Researcher: The target is the transcriptional activator HlyU from Alcaligenaceae, possibly just one domain of it: MKAADAANKESKVEDWTLQARGWVNERNFEIDTSPGEDGYRFQVRVLGFPLMRDSEVFASAEQARAGAVAFLERQFQAPVELE

The starting nanobody, numbered sequentially along its chain, is: QVQLVESGGGSVQAGGSLRLSCAASGQFYSINTVGWFRQAPGKEREGVAALRLLDRSTYYADSVKGRFTVSLDNAKNTVYLQMNSLKPEDTALYYCAAPRRSSPDVLDPSTYAYWGQGTQVTVSA

In silico complex, binder last:
Amino acid sequence: MKAADAANKESKVEDWTLQARGWVNERNFEIDTSPGEDGYRFQVRVLGFPLMRDSEVFASAEQARAGAVAFLERQFQAPVELE
Amino acid sequence: QVQLVESGGGSVQAGGSLRLSCAASGQFYSINTVGWFRQAPGKEREGVAALRLLDRSTYYADSVKGRFTVSLDNAKNTVYLQMNSLKPEDTALYYCAAPRRSSPDVLDPSTYAYWGQGTQVTVSA
Repeated sequence: MKAADAANKESKVEDWTLQARGWVNERNFEIDTSPGEDGYRFQVRVLGFPLMRDSEVFASAEQARAGAVAFLERQFQAPVELE
Repeated sequence: QVQLVESGGGSVQAGGSLRLSCAASGQFYSINTVGWFRQAPGKEREGVAALRLLDRSTYYADSVKGRFTVSLDNAKNTVYLQMNSLKPEDTALYYCAAPRRSSPDVLDPSTYAYWGQGTQVTVSA
């Protein structure tokens, strides 16, 4: 294992995992979560919008995913349908 | 609810390249995938390549892997099919398509709902 490989691993600190896909207000979305030092965070991709993130931190990936669903329902004033 | 228009077809000699464009208008945000399909005379329509819009995942038929590349220009709502190392057997009418809201079987044309008019690609020996 070369030193460059170790450095590359450190540069990939952001470890986003796809947790869900679905629809909100007729738009397709994807939810990712990532572990961090303070807990889990989410990000959401919705076609036609900039990447959406929130500063809230959660105890688990599942709780972060649920937080993302609530975030989407507030942003779009519409229910989420998970795929 | 979405309109798709193909362009970029034409005639080229074997070994050449063409880039097809699929311009989308209307409710582009309401689709999740764009697929490229082709139909040669006397053959059934077949899947060539597909792109999931949000994560940019790509899929290719075995016959085109390594030669064709699908990509998205999100600012222009346009999906491209770059076709390199073209062969006479690539001659066909090429279509782009998108599913209605549902997740398609990405290379199966029967799972797609919105279709462009097609653009002809002809590859001479």

Modeller: All structures and outcomes here come from computation, not measurement.

Researcher: Should the mutant with N32I in CDR1 and L54P in CDR2 bind worse than the starting design, our running best?

Modeller: Yes, it is predicted to bind worse. Binder N32 rests against target W23 and N28, while binder L54 nestles among target N28, F29, E30, R45, V46 and L47. The mutant cannot be placed reliably. Proline may cover that broad patch poorly or distort the loop, though N32I could also contribute.

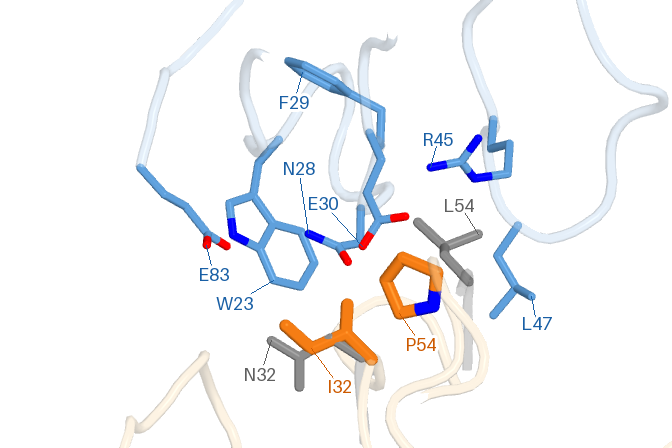
L54P and N32I are overlaid on the earlier pose near target W23, N28, F29 and L47, with old side chains gray, new ones orange and target residues blue. In every panel, a dashed line is a polar contact in that particular model; the text follows the consensus of the predictions, so the two can differ.

Researcher: Suppose Y29P and R101K are introduced. What happens to binding?

Modeller: It is expected to weaken. Binder Y29 lies against target R27, and R101, in CDR3, leans on target W23 and forms a salt bridge with E81. The mutant's binding mode is uncertain. Proline removes an aromatic ring, and lysine keeps the charge but lacks arginine's flat guanidinium group, so either could matter.

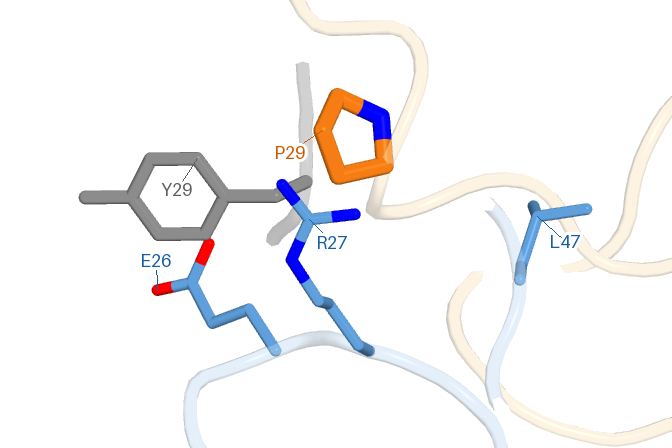
Y29P is shown with target E26, R27 and L47.

Researcher: Would F28W with Y29R bind less well than the running best?

Modeller: No, about as well in the prediction. Binder W28 meets target L47 as phenylalanine does. Binder R29 still lies along target R27, despite bringing like charges together. Arginines can stack, which may explain the tolerance. Neither edit is kept.

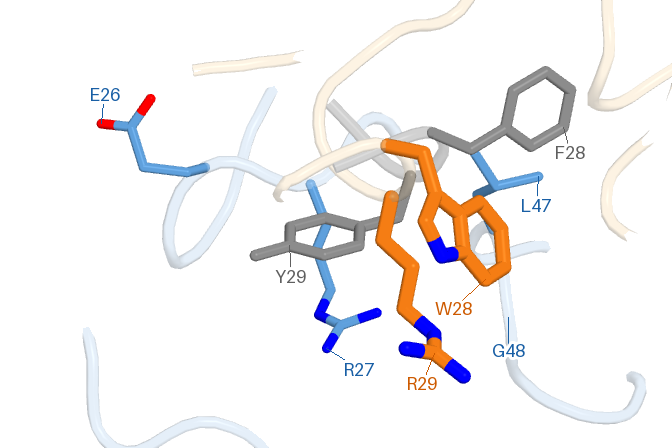
Y29R and F28W are shown with target E26, R27, L47 and G48.

Researcher: Good or bad for binding: Y29L with R52S?

Modeller: Bad, as modelled. Binder R52, in CDR2, sits near target R21, so serine might seem to relieve repulsion. Yet no dependable arrangement emerges. Leucine may suit target R27 less well than tyrosine does, or R52 may have a role its contacts don't reveal.

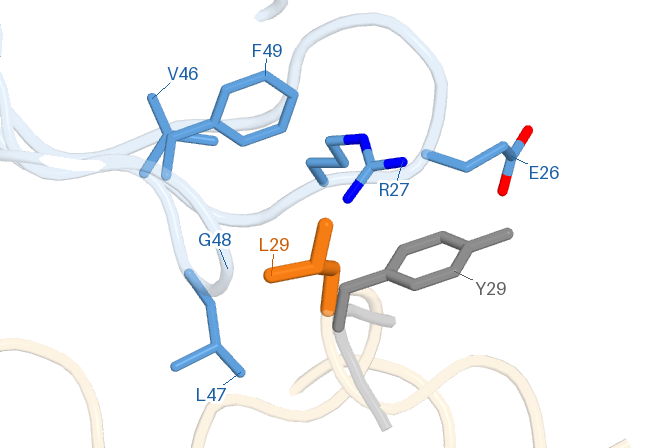
Y29L is overlaid on the earlier pose near target E26, R27 and L47.

Researcher: Can I31A with R101I be regarded as beneficial?

Modeller: No, it is predicted to be detrimental. Binder I31 only grazes target N28 and L47, whereas R101 engages W23 and E81. The mutant's placement is unresolved. Isoleucine cannot form the salt bridge, a plausible cost, although shrinking residue 31 may also unsettle CDR1.

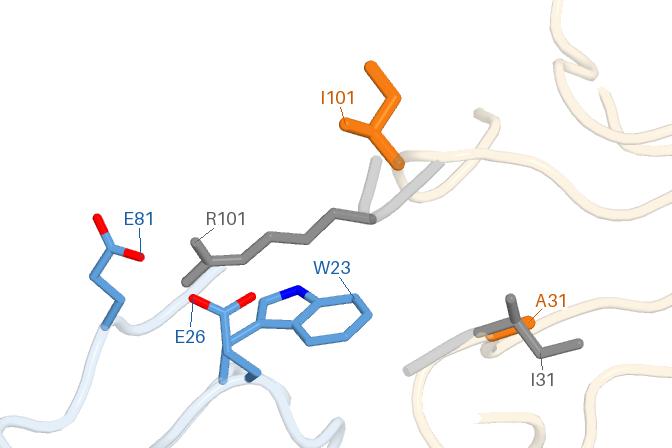
R101I and I31A are overlaid on the earlier pose near target W23, E26 and E81.

Researcher: Should we expect F28Y with Y29W to bind worse than the running best?

Modeller: No, the computed result is about the same. Binder Y28 only brushes target L47, where phenylalanine makes fuller contact, and W29 takes over tyrosine's place against target R27. The larger ring seems acceptable, but the pair offers no gain and is dropped.

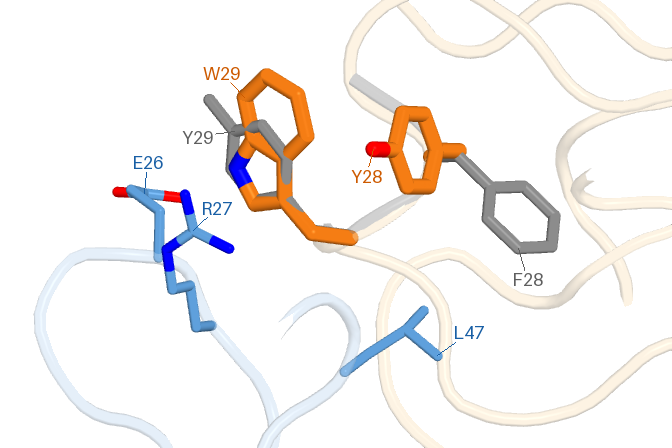
Y29W and F28Y are shown with target E26, R27 and L47.

Researcher: What happens if the binder takes R52Y and R101P?

Modeller: Predicted binding weakens, and the model cannot settle on a complex. Tyrosine removes the like charge near target R21, but proline gives up the side chain that reaches W23 and E81 and constrains the CDR3 backbone. Their effects cannot be separated.

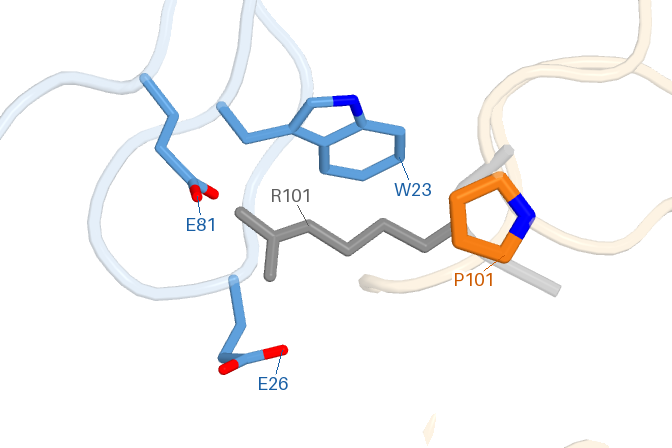
R101P is overlaid on the earlier pose near target W23, E26 and E81.

Researcher: Would Y29K with R101M bind less well?

Modeller: Yes, less well by prediction, with no trustworthy geometry. Lysine replaces the ring beside target R27 with a positive charge, although charge alone is a doubtful explanation, since arginine is tolerated there. Methionine could cover target W23 but cannot pair ionically with E81.

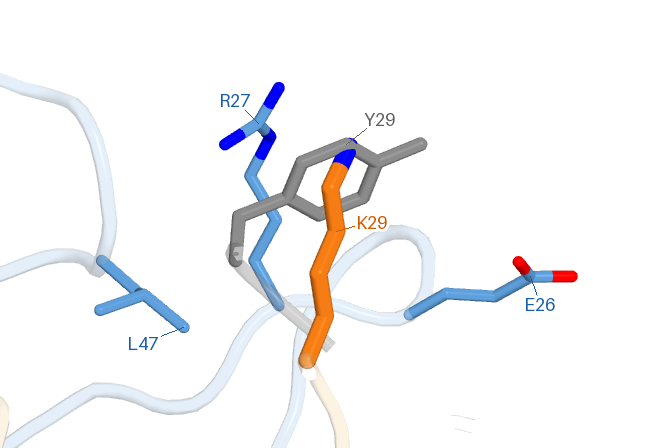
Y29K is shown with target E26, R27 and L47.

Researcher: Is L54F with R101P good or bad?

Modeller: Bad, the prediction says, and the mutant's position is unclear. Phenylalanine stays hydrophobic but may be too bulky for leucine's place around target F29 and V46. However, R101P again removes the side chain meeting W23 and E81, so the ring may be blameless.

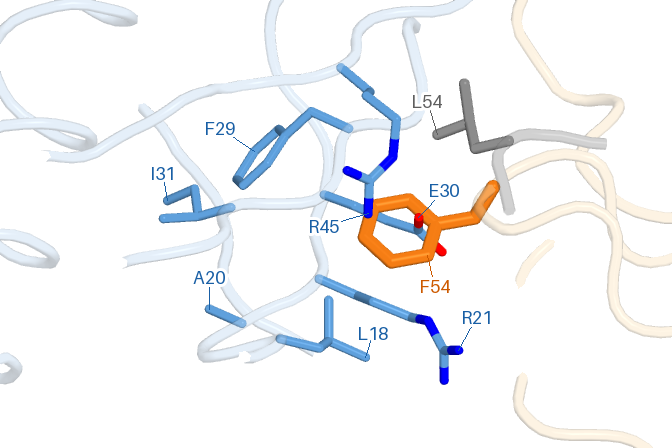
L54F is overlaid on the earlier pose near target R21, F29, E30 and R45.

Researcher: Does R52I with S103N benefit engagement of the target?

Modeller: No, it is modelled as detrimental, without a convincing bound arrangement. Binder R52 neighbours target R21, and S103, in CDR3, only skims target E83. Those contacts don't explain the loss. Once more, a pair that removes an apparent repulsion fails to help.

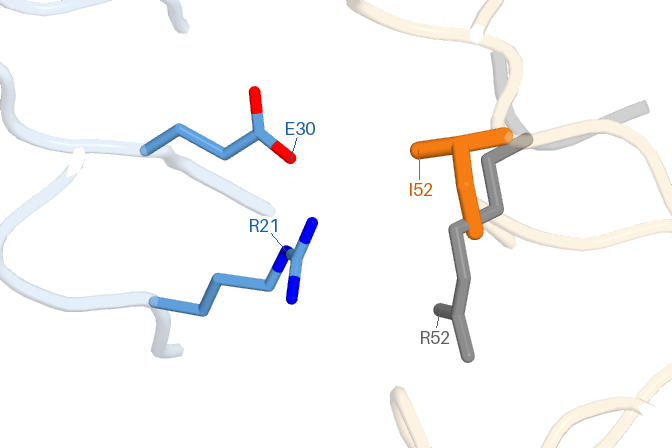
R52I is shown with target R21 and E30.

Researcher: Should I31L with S102Y bind worse than the running best?

Modeller: No, it is predicted to bind far better, and it becomes the running best. Binder S102 has no lasting target contact, whereas Y102 fits against R21, W23 and E83 and hydrogen-bonds to N28 and the backbone of G22. Tyrosine's broad ring and polar hydroxyl suit such a mixed surface. Binder L31 just brushes target N28.

Elsewhere, binder Q27 gains a hydrogen bond to target E26, Y29 a backbone-to-backbone bond with N28, and S30 a backbone bond to W23. Binder N32 trades its packing against W23 and N28 for hydrogen bonds to N28 and E30, and binder D55 loses its salt bridge with target R21. Tyrosine looks the likelier driver, but I31L may help reposition CDR1.

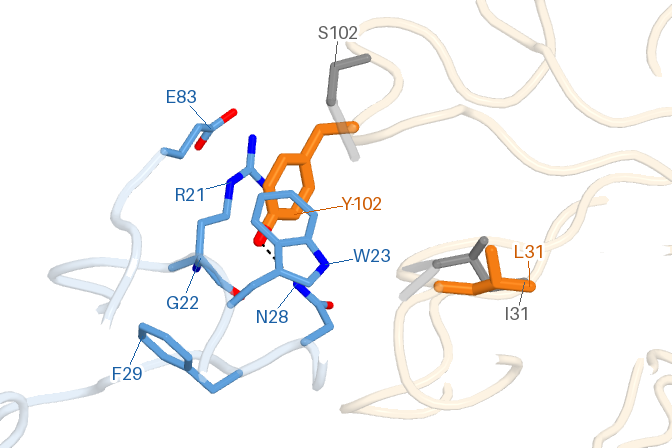
S102Y and I31L are shown near target R21, G22, W23, N28 and E83, with the old binder overlaid on the new pose.

Researcher: With both carried forward, suppose we add L31F and R101K. What follows?

Modeller: Binding is expected to weaken greatly, and no reliable complex appears. Binder L31 hardly meets target N28, so a bigger ring might disturb the loop itself. Lysine may also replace arginine poorly against target W23 and E81.

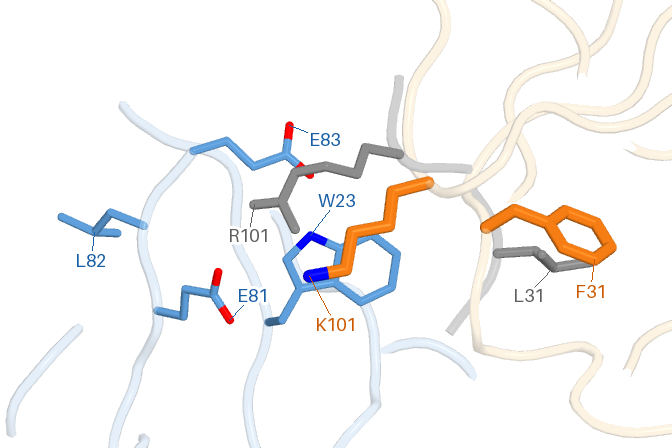
R101K and L31F are shown with target W23, E81, L82 and E83.

Researcher: Would N32H with R101N bind less well than the running best?

Modeller: Yes, far less well in the model. Binder H32 contacts target N28 and keeps the hydrogen bond to it, but bonds to E83 instead of E30. The short, neutral N101 loses the E81 salt bridge and only grazes W23 and E83. Binder Y102 swaps its bond to target G22 for one to R21, while binder Y29 shifts from E26 toward L47 and G48, and F28 leaves L47. The new contacts apparently fail to offset the losses.

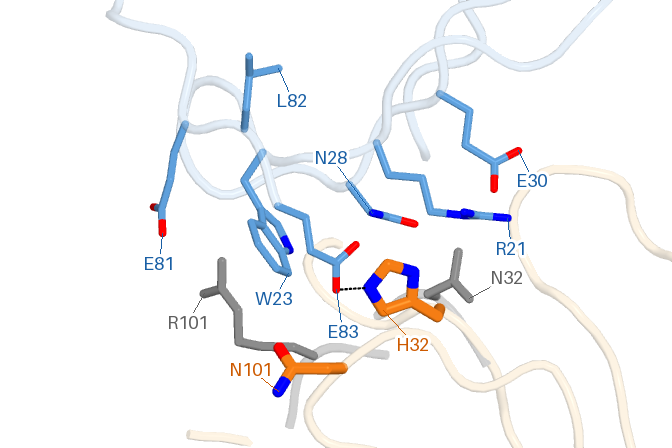
N32H and R101N are shown with target W23, N28, E30, E81 and E83.

Researcher: Good or bad: R101W with Y102S?

Modeller: Very bad, as computed. Binder W101 lies against target W23 and E83 but loses the salt bridge. S102 touches target R21 and hydrogen-bonds to E83, yet lacks tyrosine's contact with W23 and its bonds to G22 and N28. In CDR1, contact with target L47 again passes from F28 to Y29, which leaves E26. An aromatic at 101 seems no substitute for the arginine and tyrosine together.

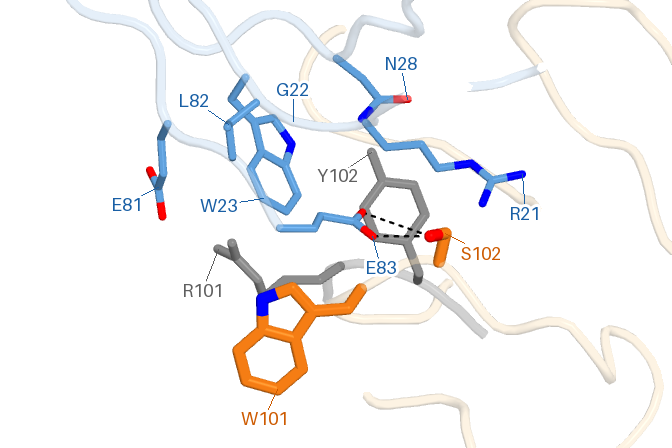
Y102S and R101W are shown with target R21, G22, W23, N28 and E83.

Researcher: Can R101L with Y102F be considered beneficial?

Modeller: No, it is predicted to be strongly detrimental, and its docking is uncertain. Phenylalanine keeps the ring but lacks the hydroxyl for bonding near target G22 and N28, and leucine cannot pair with E81. Hydrophobic contact alone may be insufficient here, though the hydroxyl's share is unknown.

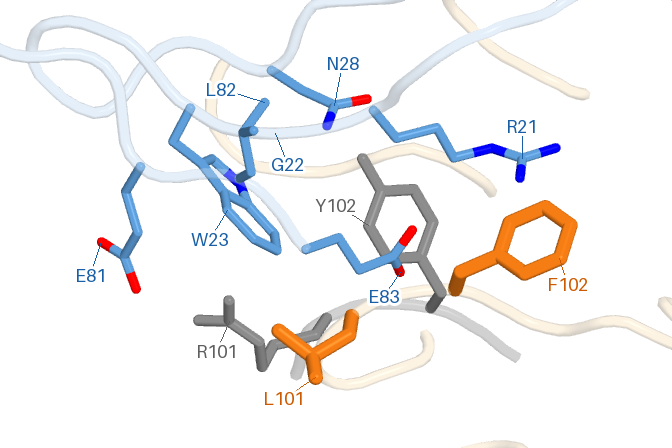
Y102F and R101L are shown with target R21, G22, W23, N28 and E81.

Researcher: Should Y29D with Y102P bind worse than the running best?

Modeller: Yes, the prediction is far worse, with no clear binding mode. Binder Y29 rests on target E26 and R27 and bonds to the N28 backbone. Aspartate might attract R27, but it offers little surface and could repel E26. Proline meanwhile removes the ring that spans target R21, W23 and E83.

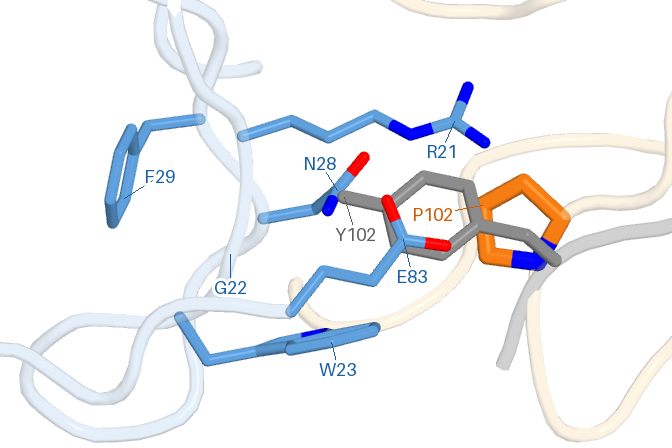
Y102P is overlaid on the earlier pose near target R21, W23, N28 and E83.

Researcher: Suppose Y29F and P99R go in. How does binding change?

Modeller: It is predicted to improve greatly, making this the running best. Binder F29 keeps the contact with target R27 and the backbone bond to N28, but leaves E26 for L47 and G48, a less polar setting that plausibly suits phenylalanine. Residue 99 has no persistent target contact as proline or arginine, though it could reshape CDR3.

Binder R100 now meets target W23, and Y102 gains a backbone hydrogen bond to E83. Binder D55 no longer sits near the like charge of target E30, F28 leaves L47, and R101 loses its salt bridge. Neither edit can take sole credit, especially as tyrosine at 29 also reaches L47 in poorer mutants.

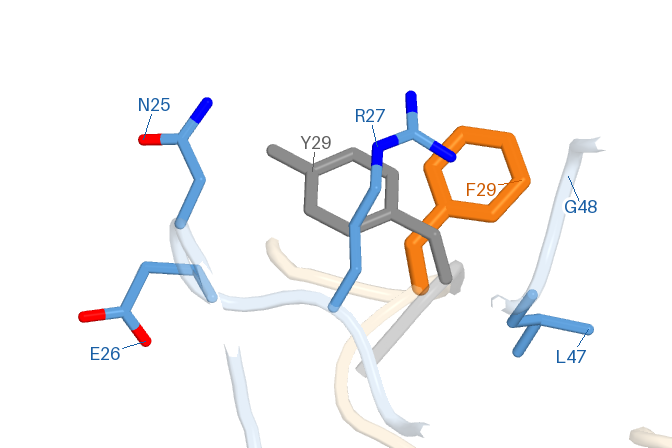
Y29F is shown with target E26, R27, L47 and G48.

Researcher: On that background, would N32H with R101K bind less well?

Modeller: Yes, it is expected to bind less well. Binder N32 hydrogen-bonds to target N28, whereas H32 only skims R21, N28 and E30. K101 actually sits more closely against W23 and E83 than arginine now does. The lost hydrogen bond may outweigh that, but lysine could also contribute.

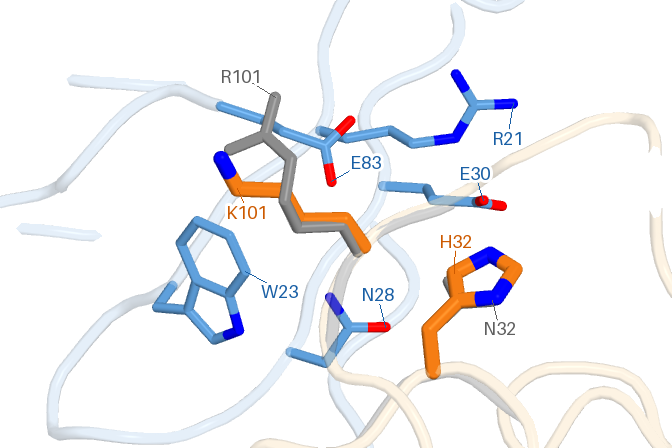
N32H and R101K are shown with target R21, W23, N28, E30 and E83.

Researcher: Is L54K with R101L good or bad for binding?

Modeller: Very bad in the prediction, which cannot place the mutant with any certainty. Lysine puts a charge into leucine's snug site near target F29, V46, L47 and the positive R45. Since R101 now only brushes W23 and E83, L54K is the more obvious suspect, though this is an inference.

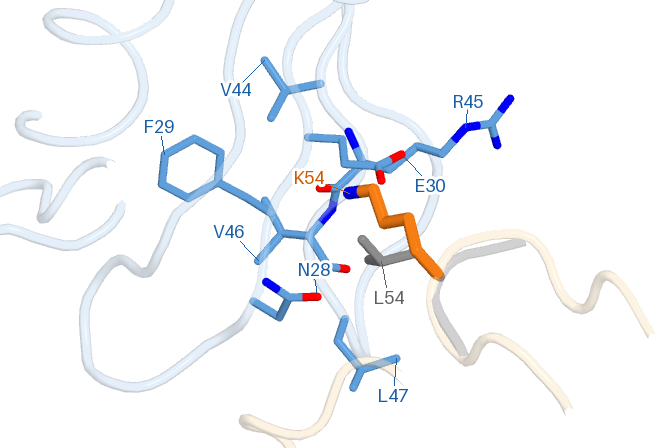
L54K is overlaid on the earlier pose near target F29, E30, R45, V46 and L47.

Researcher: Which design comes out best overall?

Modeller: The one carrying Y29F, I31L, P99R and S102Y, predicted to bind far better than the start, with a confidently modelled interface. Its sequence is: QVQLVESGGGSVQAGGSLRLSCAASGQFFSLNTVGWFRQAPGKEREGVAALRLLDRSTYYADSVKGRFTVSLDNAKNTVYLQMNSLKPEDTALYYCAARRRYSPDVLDPSTYAYWGQGTQVTVSA

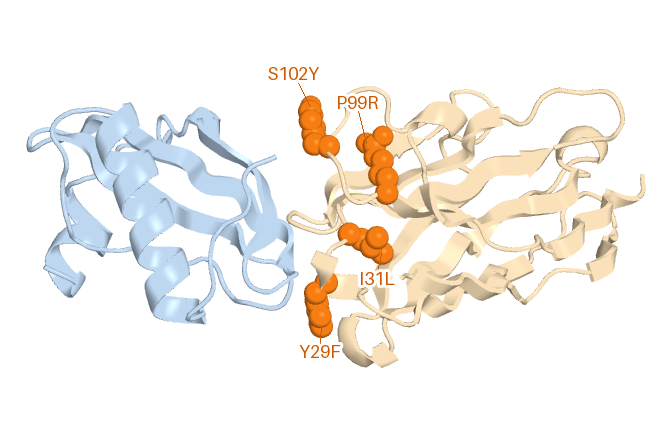
The whole final complex shows the target in pale blue, the binder in pale orange and the side chains that differ from the start as orange spheres.

Researcher: What does this target want from a binder?

Modeller: The predictions favor hydrophobic cover over its strands and adjoining loops, supported by hydrogen bonds. In CDR1, that means phenylalanine at 29 against target R27, L47 and G48, backbone bonds from binder 29 and 30 to target N28 and W23, and a small polar asparagine at 32 bonding to N28. In CDR2, they favor leucines, with 53 against target L47 and 54 spanning N28 to E30 and R45 to L47. In CDR3, they favor R100 against target W23 and tyrosine at 102 against R21, with a backbone bond to E83.

They argue against proline at contact positions, bulk or charge at 54, and replacing Y102. They also favor keeping binder R52 and R101, despite the like charge beside one and the slight final contacts of the other, since every mutant replacing either fares worse. All edits come in pairs, so these preferences are firmer for the combinations than for any single residue.